Tuning a minibinder against a DinB-like protein

The target is a DinB-like domain-containing protein from Paenibacillus.

Target sequence: MESSLIFDQLAFARKNTLRILEGLTESDATRIPENFRNHILWHAGHIYLVQERFAFMLHGFDAQLPESFMTLFAAGTTPLTWTETPPSMSEVIDRLGQQQQRIQTALADKFADKALSPYTTSSGFRLETIGEFLNFTLYHEGMHISTIKHYKMLLNL

Starting binder sequence: MPSPEEINQELAELAAELGDLEIAAFELFKKYAIKRGAATLKRLGLSSKYHFALAFEDFYEQNEDAIEDGEFAEALFAYMDQ

Predicted starting complex, target first:
């Protein structure tokens, strides 16, 4: 898969993420819909976390991922039991807005490079190159974009 | 250690109670890693909330379909015994 296509698609996905977060207040972002355990801020932080891991951390590169982001936004966490102060929605949006350019700048010529730790996803898809890891994050971000859209509908935002 | 069937049923019940499979799976991941014992925790590097979160992030991503298909315990035992 051509690296320019993947970066264009990552930028497109991120543009959609930022668009659906536009105009949300901190209060809006921290409301949990009835029968759910997470809120919009959590999903936004999770998108950032997974992208940092799949673009940098899993390949031995420097990630911009505070340790608290793992305990706040990783799989299986919930705002209902947080013991640390989360970042503001404004900080998460700022990080999301800068992340794509950081990835393109750092990885533009490394797309075919082998990842430090190959991964097999639950569906059996093998991720062996940095480019394959980045391509998977299109799917991952898309799922969370959809969840955020549904949360906005449930919360009348 | 309960049987895989008992753990998978526990996950289904907890997920229904919490309204979230992923959150329920993390609770049982922690519960049963701790129950397996200190040697297992040491071998897997599970010494802090950070390390549990890091390990579960990888575990869940690599086993999501198995967990959704009712095979959480089998995936968990494979993870803990490696």
């Amino acid at each position: 898969m051509e690296s320019s296509l993947i970066f264009d698609q990552l930028a497109f996905a991120r543009k959609n993420t930022l668009r659906i977060l536009e105009g949300l207040t901190e209060s809006d972002a921290t409301r949990i819909p009835e029968n759910f355990r997470n809120h919009i801020l959590w999903h936004a932080g999770h998108i950032y976390l997974v992208q940092e891991r799949f673009a940098f951390m899993l390949h031995g590169f420097d990630a911009q991922l505070p340790e608290s982001f793992m305990t706040l936004f990783a799989a299986g966490t919930t705002p209902l039991t947080w013991t640390e102060t989360p970042p503001s929605m404004s900080e998460v949006i700022d990080r999301l807005g800068q992340q794509q350019q950081r990835i393109q700048t750092a990885l533009a010529d490394k797309f075919a490079d082998k990842a430090l730790s190959p991964y097999t996803t639950s569906s059996g898809f093998r991720l062996e190159t940095i480019g394959e890891f980045l391509n998977f994050t299109l799917y991952h971000e898309g799922m969370h974009i959809s969840t955020i859209k549904h949360y906005k509908m449930l919360l009348n935002l | 250690m309960p049987s895989p069937e008992e753990i998978n049923q526990e996950l289904a019940e907890l997920a229904a109670e919490l309204g979230d499979l992923e959150i329920a799976a993390f609770e049982l991941f922690k519960k049963y890693a701790i129950k397996r014992g200190a040697a297992t925790l040491k071998r897997l590097g599970l010494s802090s909330k950070y390390h549990f979160a890091l390990a579960f992030e990888d575990f869940y991503e690599q086993n999501e379909d198995a967990i959704e298909d009712g095979e959480f315990a089998e995936a968990l035992f494979a993870y803990m015994d490696q």

All structures and outcomes here come from computational predictions assessed at the binding interface, not from measurements.

Step 1. The binder takes two swaps, I23V/E61M, and computed binding goes up sharply. In helix 4, E61 lay against the target's Y119 and F136; M61 keeps both and also reaches target V50 and F54. A backbone hydrogen bond to target S122 passes from binder position 61 to Q62. In helix 2, the smaller V23 keeps target T78 but lets go of R37 and G76. Methionine probably suits its nonpolar surroundings better than a charged glutamate does, although the two swaps cannot be credited separately. Both are carried forward.

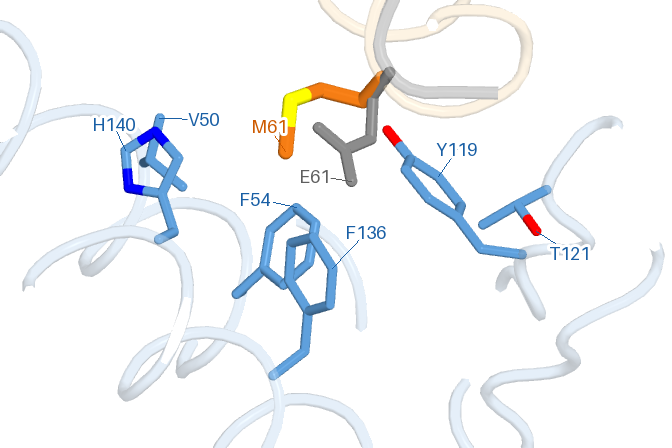
E61M beside target V50, F54, Y119, F136 and H140, with the old side chain gray, the new one orange and the target's residues blue. These views use one predicted model apiece and draw its polar contacts as dashes; the text goes by what most predictions agree on, which may be fewer bonds.

Step 2. With M80F, computed binding stays about level. Neither methionine nor phenylalanine at this helix 5 position makes a lasting contact with the target, which may be why the added ring matters so little. The best design so far keeps M80.

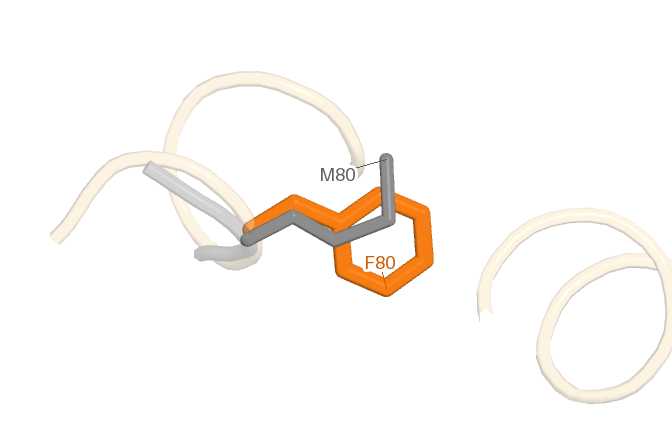
M80F, with no target residue near enough to be drawn.

Step 3. G19T/F56D sends computed binding far down. The binder's loop residue G19 only grazed target N35, while F56 in helix 4 rested on target A75 and G76. The variant has no reliable predicted placement, so its new contacts are unknown. Aspartate may be a poor substitute for a ring covering these small residues, or threonine may restrict the loop. Neither swap is kept.

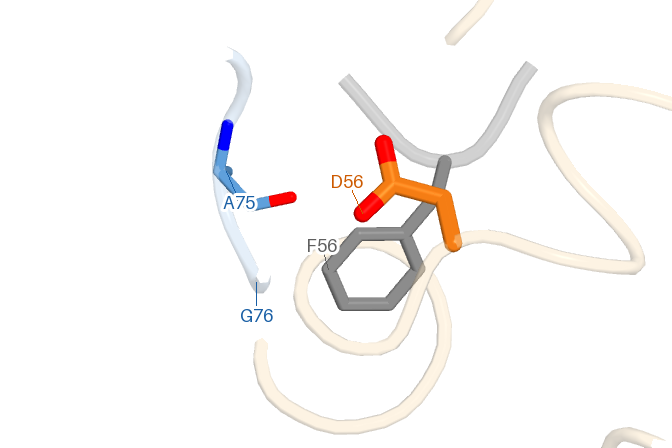
F56D near target A75 and G76, with the variant laid onto the earlier design's pose.

Step 4. F26I is tried alone, and computed binding goes down steeply. F26, in helix 2, lay against target G76; with isoleucine, the binder cannot be placed with confidence. Glycine leaves its backbone exposed, and a flat ring plausibly covers that surface better than a branched side chain does. F26 stays.

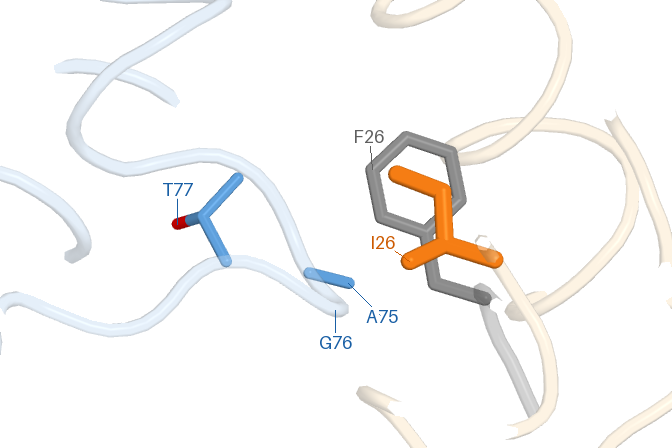
F26I beside target A75, G76 and T77.

Step 5. After Q62A/N63F, both in helix 4, computed binding goes down a long way. Q62 leaned on target Y119 and shared a backbone hydrogen bond with target S122, which N63 merely brushed. No dependable complex is predicted. Alanine may give up the packing against Y119, and phenylalanine may be too bulky beside the serine. The pair is discarded.

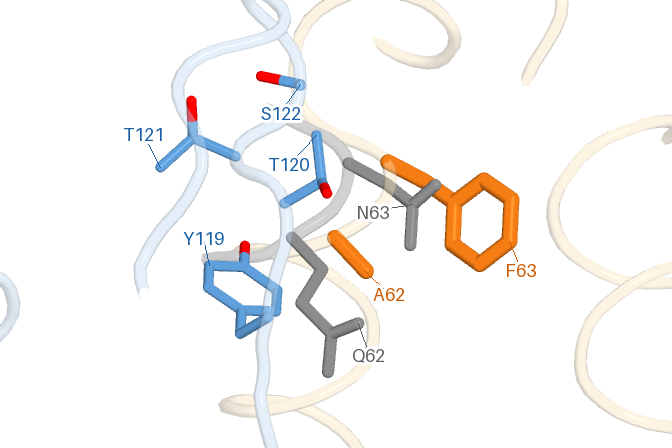
Q62A/N63F with target Y119, T120, T121 and S122.

Step 6. E22H/L54V takes computed binding down by a wide margin. E22 in helix 2 had only glancing contact with target W42, A75 and G76, whereas L54 in helix 4 nestled against target M57 and M70. Valine is shorter than leucine and less comfortable in a helix, so it might not reach those methionines. However, the variant's position is uncertain and the histidine could also be responsible. Both swaps are dropped.

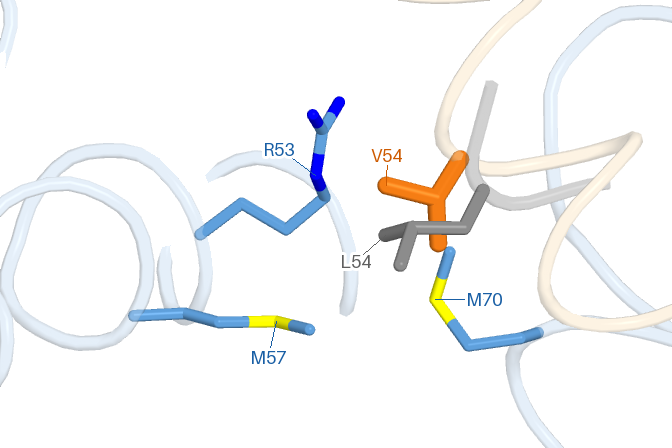
L54V near target R53, M57 and M70.

Step 7. The single swap Q62E drives computed binding far down. E62 still touches target Y119, but the backbone hydrogen bond to target S122 disappears. Binder E57, Y60 and A66 also lose their contacts with target L49, A75 and S122, respectively, although binder D58 and D65 gain others. Glutamate is nearly the same shape as glutamine, so its charge or its inability to donate a side-chain hydrogen bond probably unsettles this stretch. Q62 is retained.

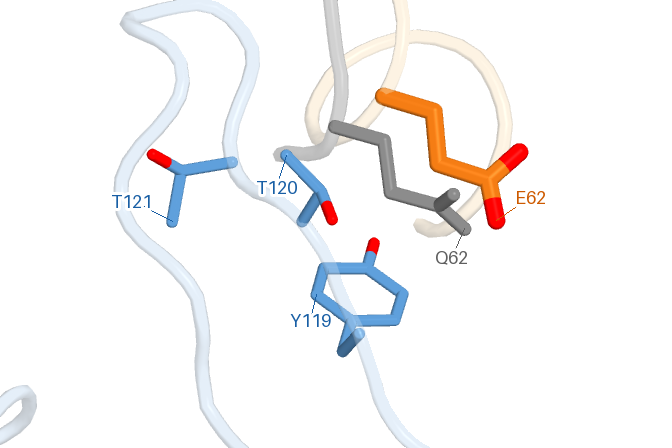
Q62E alongside target Y119, T120 and T121.

Step 8. With G19H/Q62V, computed binding goes down heavily. The swaps replace the loop glycine near target N35 and the glutamine that met target Y119 and S122, and no trustworthy arrangement emerges. Valine, branched close to the backbone, may disturb helix 4, while histidine may cost the loop flexibility. The best design so far is unchanged.

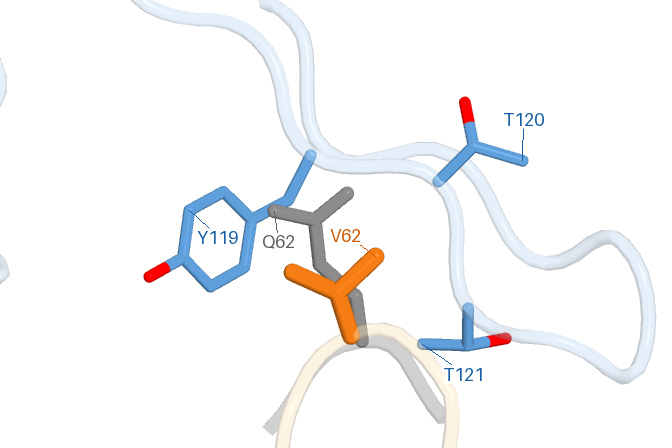
Q62V near target Y119, T120 and T121, with the variant overlaid on the earlier design's pose.

Step 9. L54D/N63Y brings computed binding down drastically. The prediction leaves the binder's position unresolved, so only the old contacts offer clues. Aspartate would put a charge where L54 met the nonpolar target M57 and M70, and tyrosine would add a large ring where N63 skimmed target S122. Either could be costly, and neither is adopted.

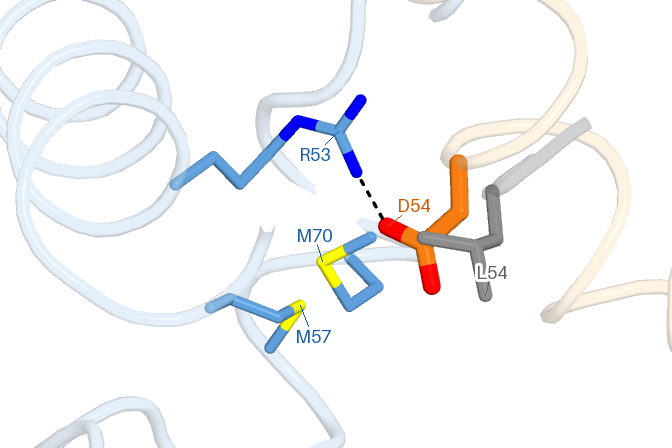
L54D beside target R53, M57 and M70.

Step 10. On its own, D20H makes computed binding go down sharply. D20 sits in a binder loop against target R37, and the histidine variant finds no convincing fit. A small, negative side chain likely suits the positive arginine better than a larger, mostly neutral ring. D20 remains.

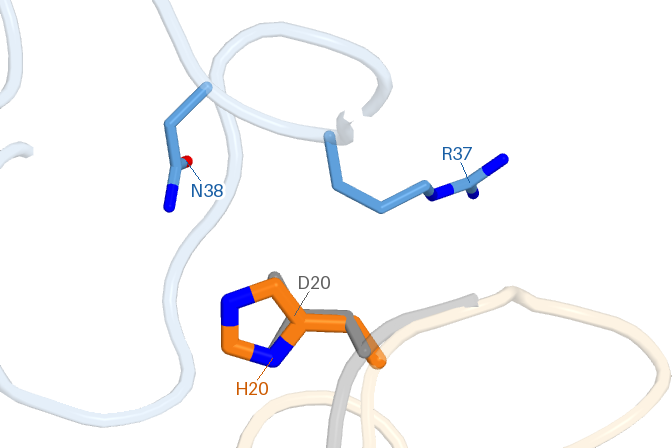
D20H next to target R37 and N38.

Step 11. Helix 2 receives V23S/F26Y, and computed binding goes far down. Y26 lies on target G76 just as F26 did, but S23 loses valine's contact with target T78 and only grazes R37 and G76. Backbone hydrogen bonds from binder L18 to target R37, and from binder Q62 and D65 to target S122, vanish too. The contacts cast suspicion on the small, polar serine, though this step does not isolate it. The pair is set aside.

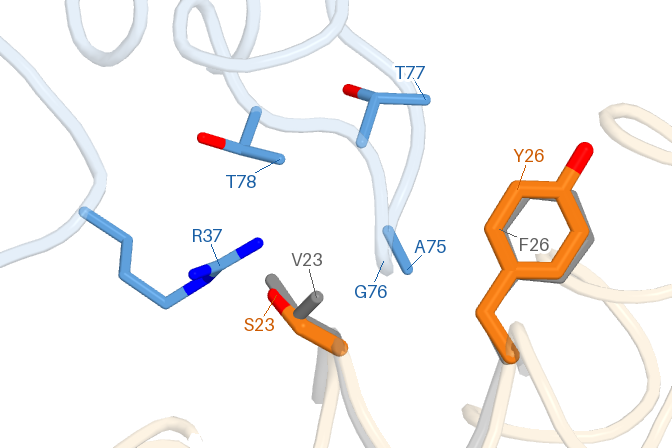
V23S/F26Y with target R37, A75, G76, T77 and T78.

Step 12. For M61I/D65I, computed binding goes down greatly. In helix 4, M61 reached target V50, F54, Y119 and F136, and D65 hydrogen-bonded to target S122 and S123. The new contacts cannot be read with confidence. Isoleucine may lack methionine's flexible reach at 61, and at 65 it offers no side-chain hydrogen bond. Neither swap goes forward.

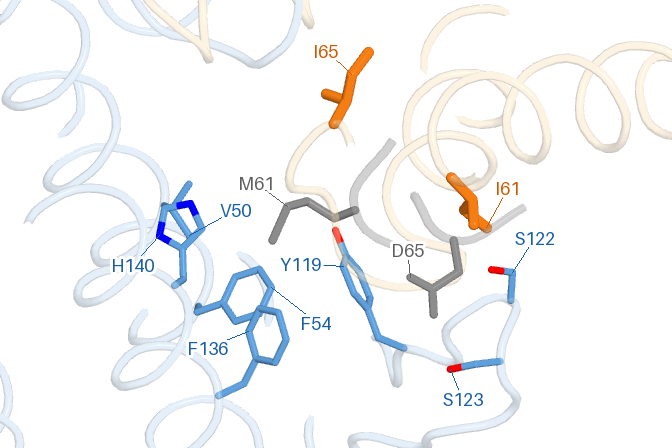
M61I/D65I near target V50, F54, Y119, S122, S123 and F136, with the variant laid onto the earlier design's pose.

Step 13. Y50N pulls computed binding steeply down. The tyrosine in helix 4 rested against target E67 and M70, and without it the binder has no settled place on the target. Asparagine is probably too short and polar to replace the ring's broad packing surface. Y50 stays.

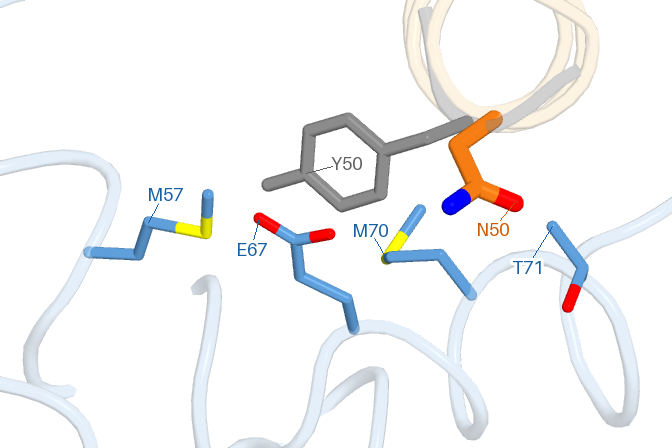
Y50N near target M57, E67, M70 and T71, with the variant superimposed on the earlier design's pose.

Step 14. K49E reverses a charge in helix 4, and computed binding goes up. K49 hardly reached target T71 and T83, whereas E49 settles against T71. Binder E22 also gains packing against target A75 and G76, and binder E57 against target M70, while binder A66 loses its hydrogen bond to target S122. The gain may reflect a closer fit; no new salt bridge appears to explain a preference for negative charge. E49 joins the best design so far.

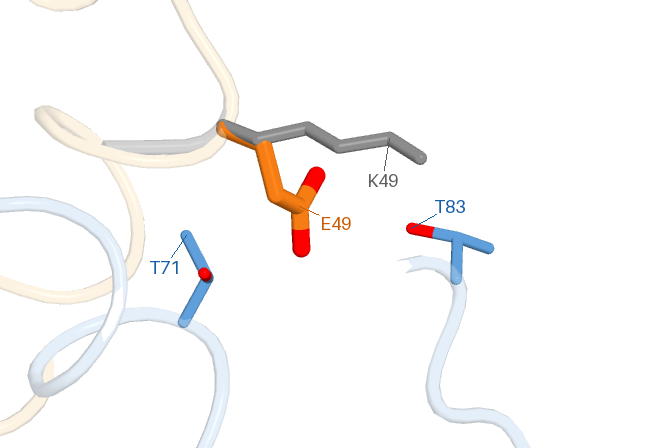
K49E with target T71 and T83.

Step 15. With L54I/F56L, computed binding goes down by a large margin. I54 keeps target M70 but loses M57, and L56 only skims target A75 and G76, which the ring had covered. Binder E57 and Y60 also come away from target M70 and A75, respectively. Both swaps preserve nonpolar character, which suggests that shape matters on this face of helix 4. L54 and F56 are retained.

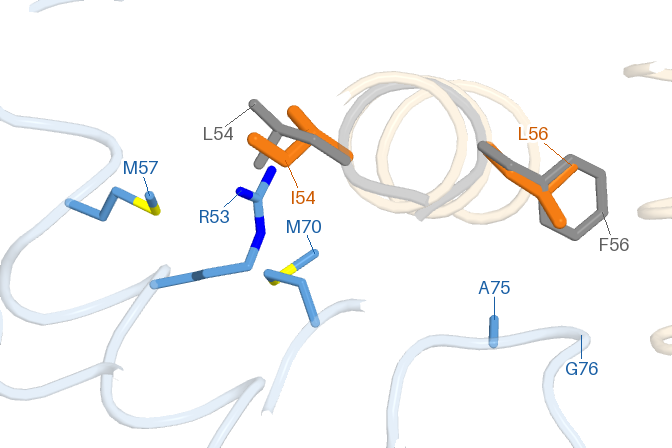
L54I/F56L beside target M57, M70, A75 and G76.

Step 16. F26D/Y50R sends computed binding down severely. The rings that met target G76 and target E67 and M70 both give way to charged side chains, and no credible complex is predicted. The effects cannot be separated, but the result agrees with steps 4 and 13, where removing either ring alone was costly. Both swaps are discarded.

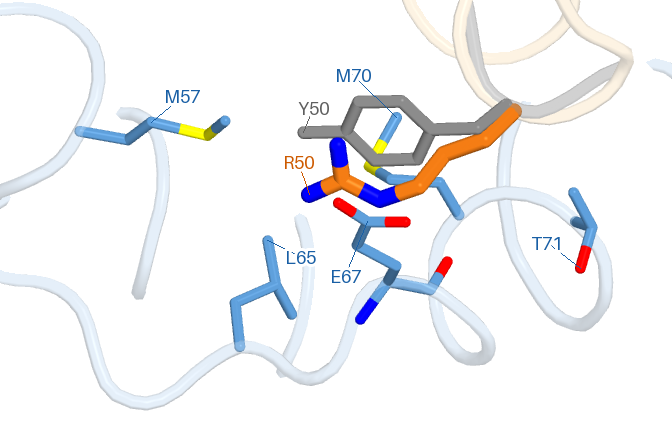
Y50R near target M57, E67, M70 and T71, with the variant overlaid on the earlier design's pose.

Step 17. After V23L/Q62R, computed binding goes down. L23 keeps target T78 and adds R37, while R62 holds target Y119 and makes a backbone hydrogen bond with S122. Binder D58, however, loses both its packing and its hydrogen bond with target Y119. The long arginine may disturb this neighbour one helical turn away, though the leucine could also contribute. The best design so far stands.

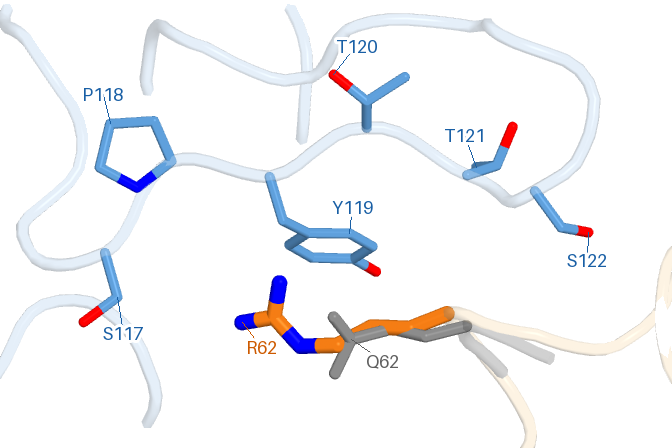
Q62R alongside target Y119, T120, T121 and S122.

Step 18. V23M alone takes computed binding far down. M23 touches target R37 as well as T78, but binder E22 next door stops packing against target G76. A longer side chain may nudge helix 2 out of position, although these modest contact changes do not fully explain so large a fall. V23 is kept.

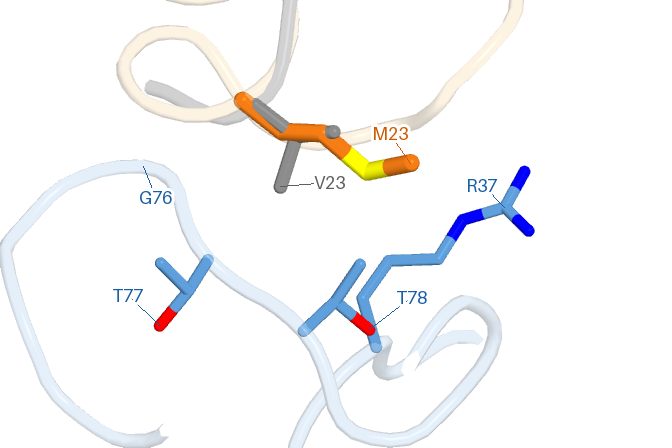
V23M with target R37, G76, T77 and T78.

Step 19. With F26Y/D65E, computed binding goes up. Y26 preserves the ring on target G76, E65 preserves the hydrogen bonds to target S122 and S123, and binder A66 regains its backbone hydrogen bond to target S122. Glutamate's extra length may ease the fit around the serines, but neither swap is tested alone. Tyrosine at 26 is evidently tolerated here, which adds to the suspicion of V23S in step 11. Both swaps are kept.

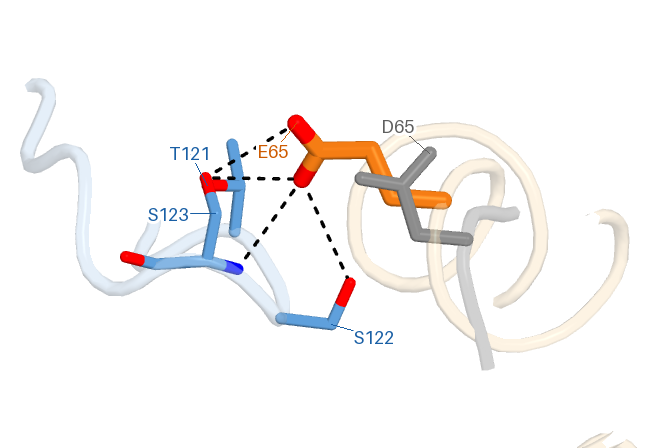
D65E beside target T121, S122 and S123.

The best design overall carries I23V/F26Y/K49E/E61M/D65E. Its computed binding is far above that of the starting binder, and its interface is predicted with confidence.

Final binder sequence: MPSPEEINQELAELAAELGDLEVAAYELFKKYAIKRGAATLKRLGLSSEYHFALAFEDFYMQNEEAIEDGEFAEALFAYMDQ

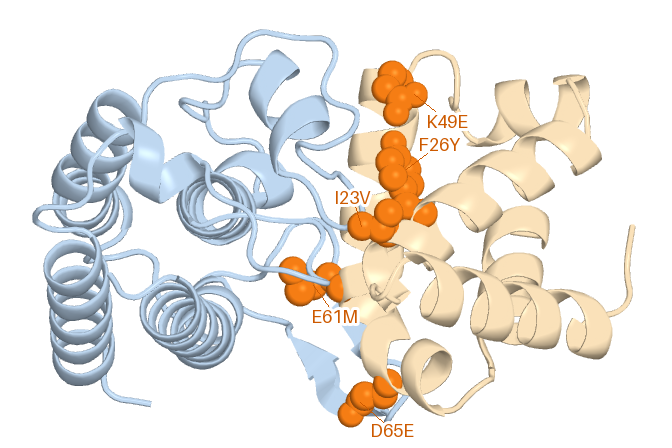
The whole final complex, with the target pale blue, the binder pale orange and the side chains that differ from the start shown as orange spheres.

Against this target, the predictions favor a binder whose helix 4 carries most of the interface. They favor a long, flexible nonpolar side chain at binder position 61, where methionine meets target V50, F54, Y119, F136 and H140, though it arrived together with V23. Binder Y50 and L54 supply a ring and a nonpolar side chain around target M70, and aromatic rings at binder positions 26, 56 and 60 cover the target's A75 and G76. At binder position 23, compact valine against target T78 is preferred: variants with serine, leucine or methionine all fare worse, although only methionine is tested alone.

Among polar residues, the predictions favor binder D20 beside target R37, binder E49 against target T71, a neutral glutamine at binder position 62, and an acidic side chain at 65 to hydrogen-bond with target S122 and S123. Binder E22 and E57 bond to the target's backbone, and binder D58 forms a salt bridge with target R53, but no step isolates their worth. The changes to avoid are removing the rings at binder positions 26 and 50, replacing D20 with histidine, and putting a charge at 62. Paired swaps also caution against shortening, reshaping or charging the nonpolar side chains at binder positions 54, 56 and 61.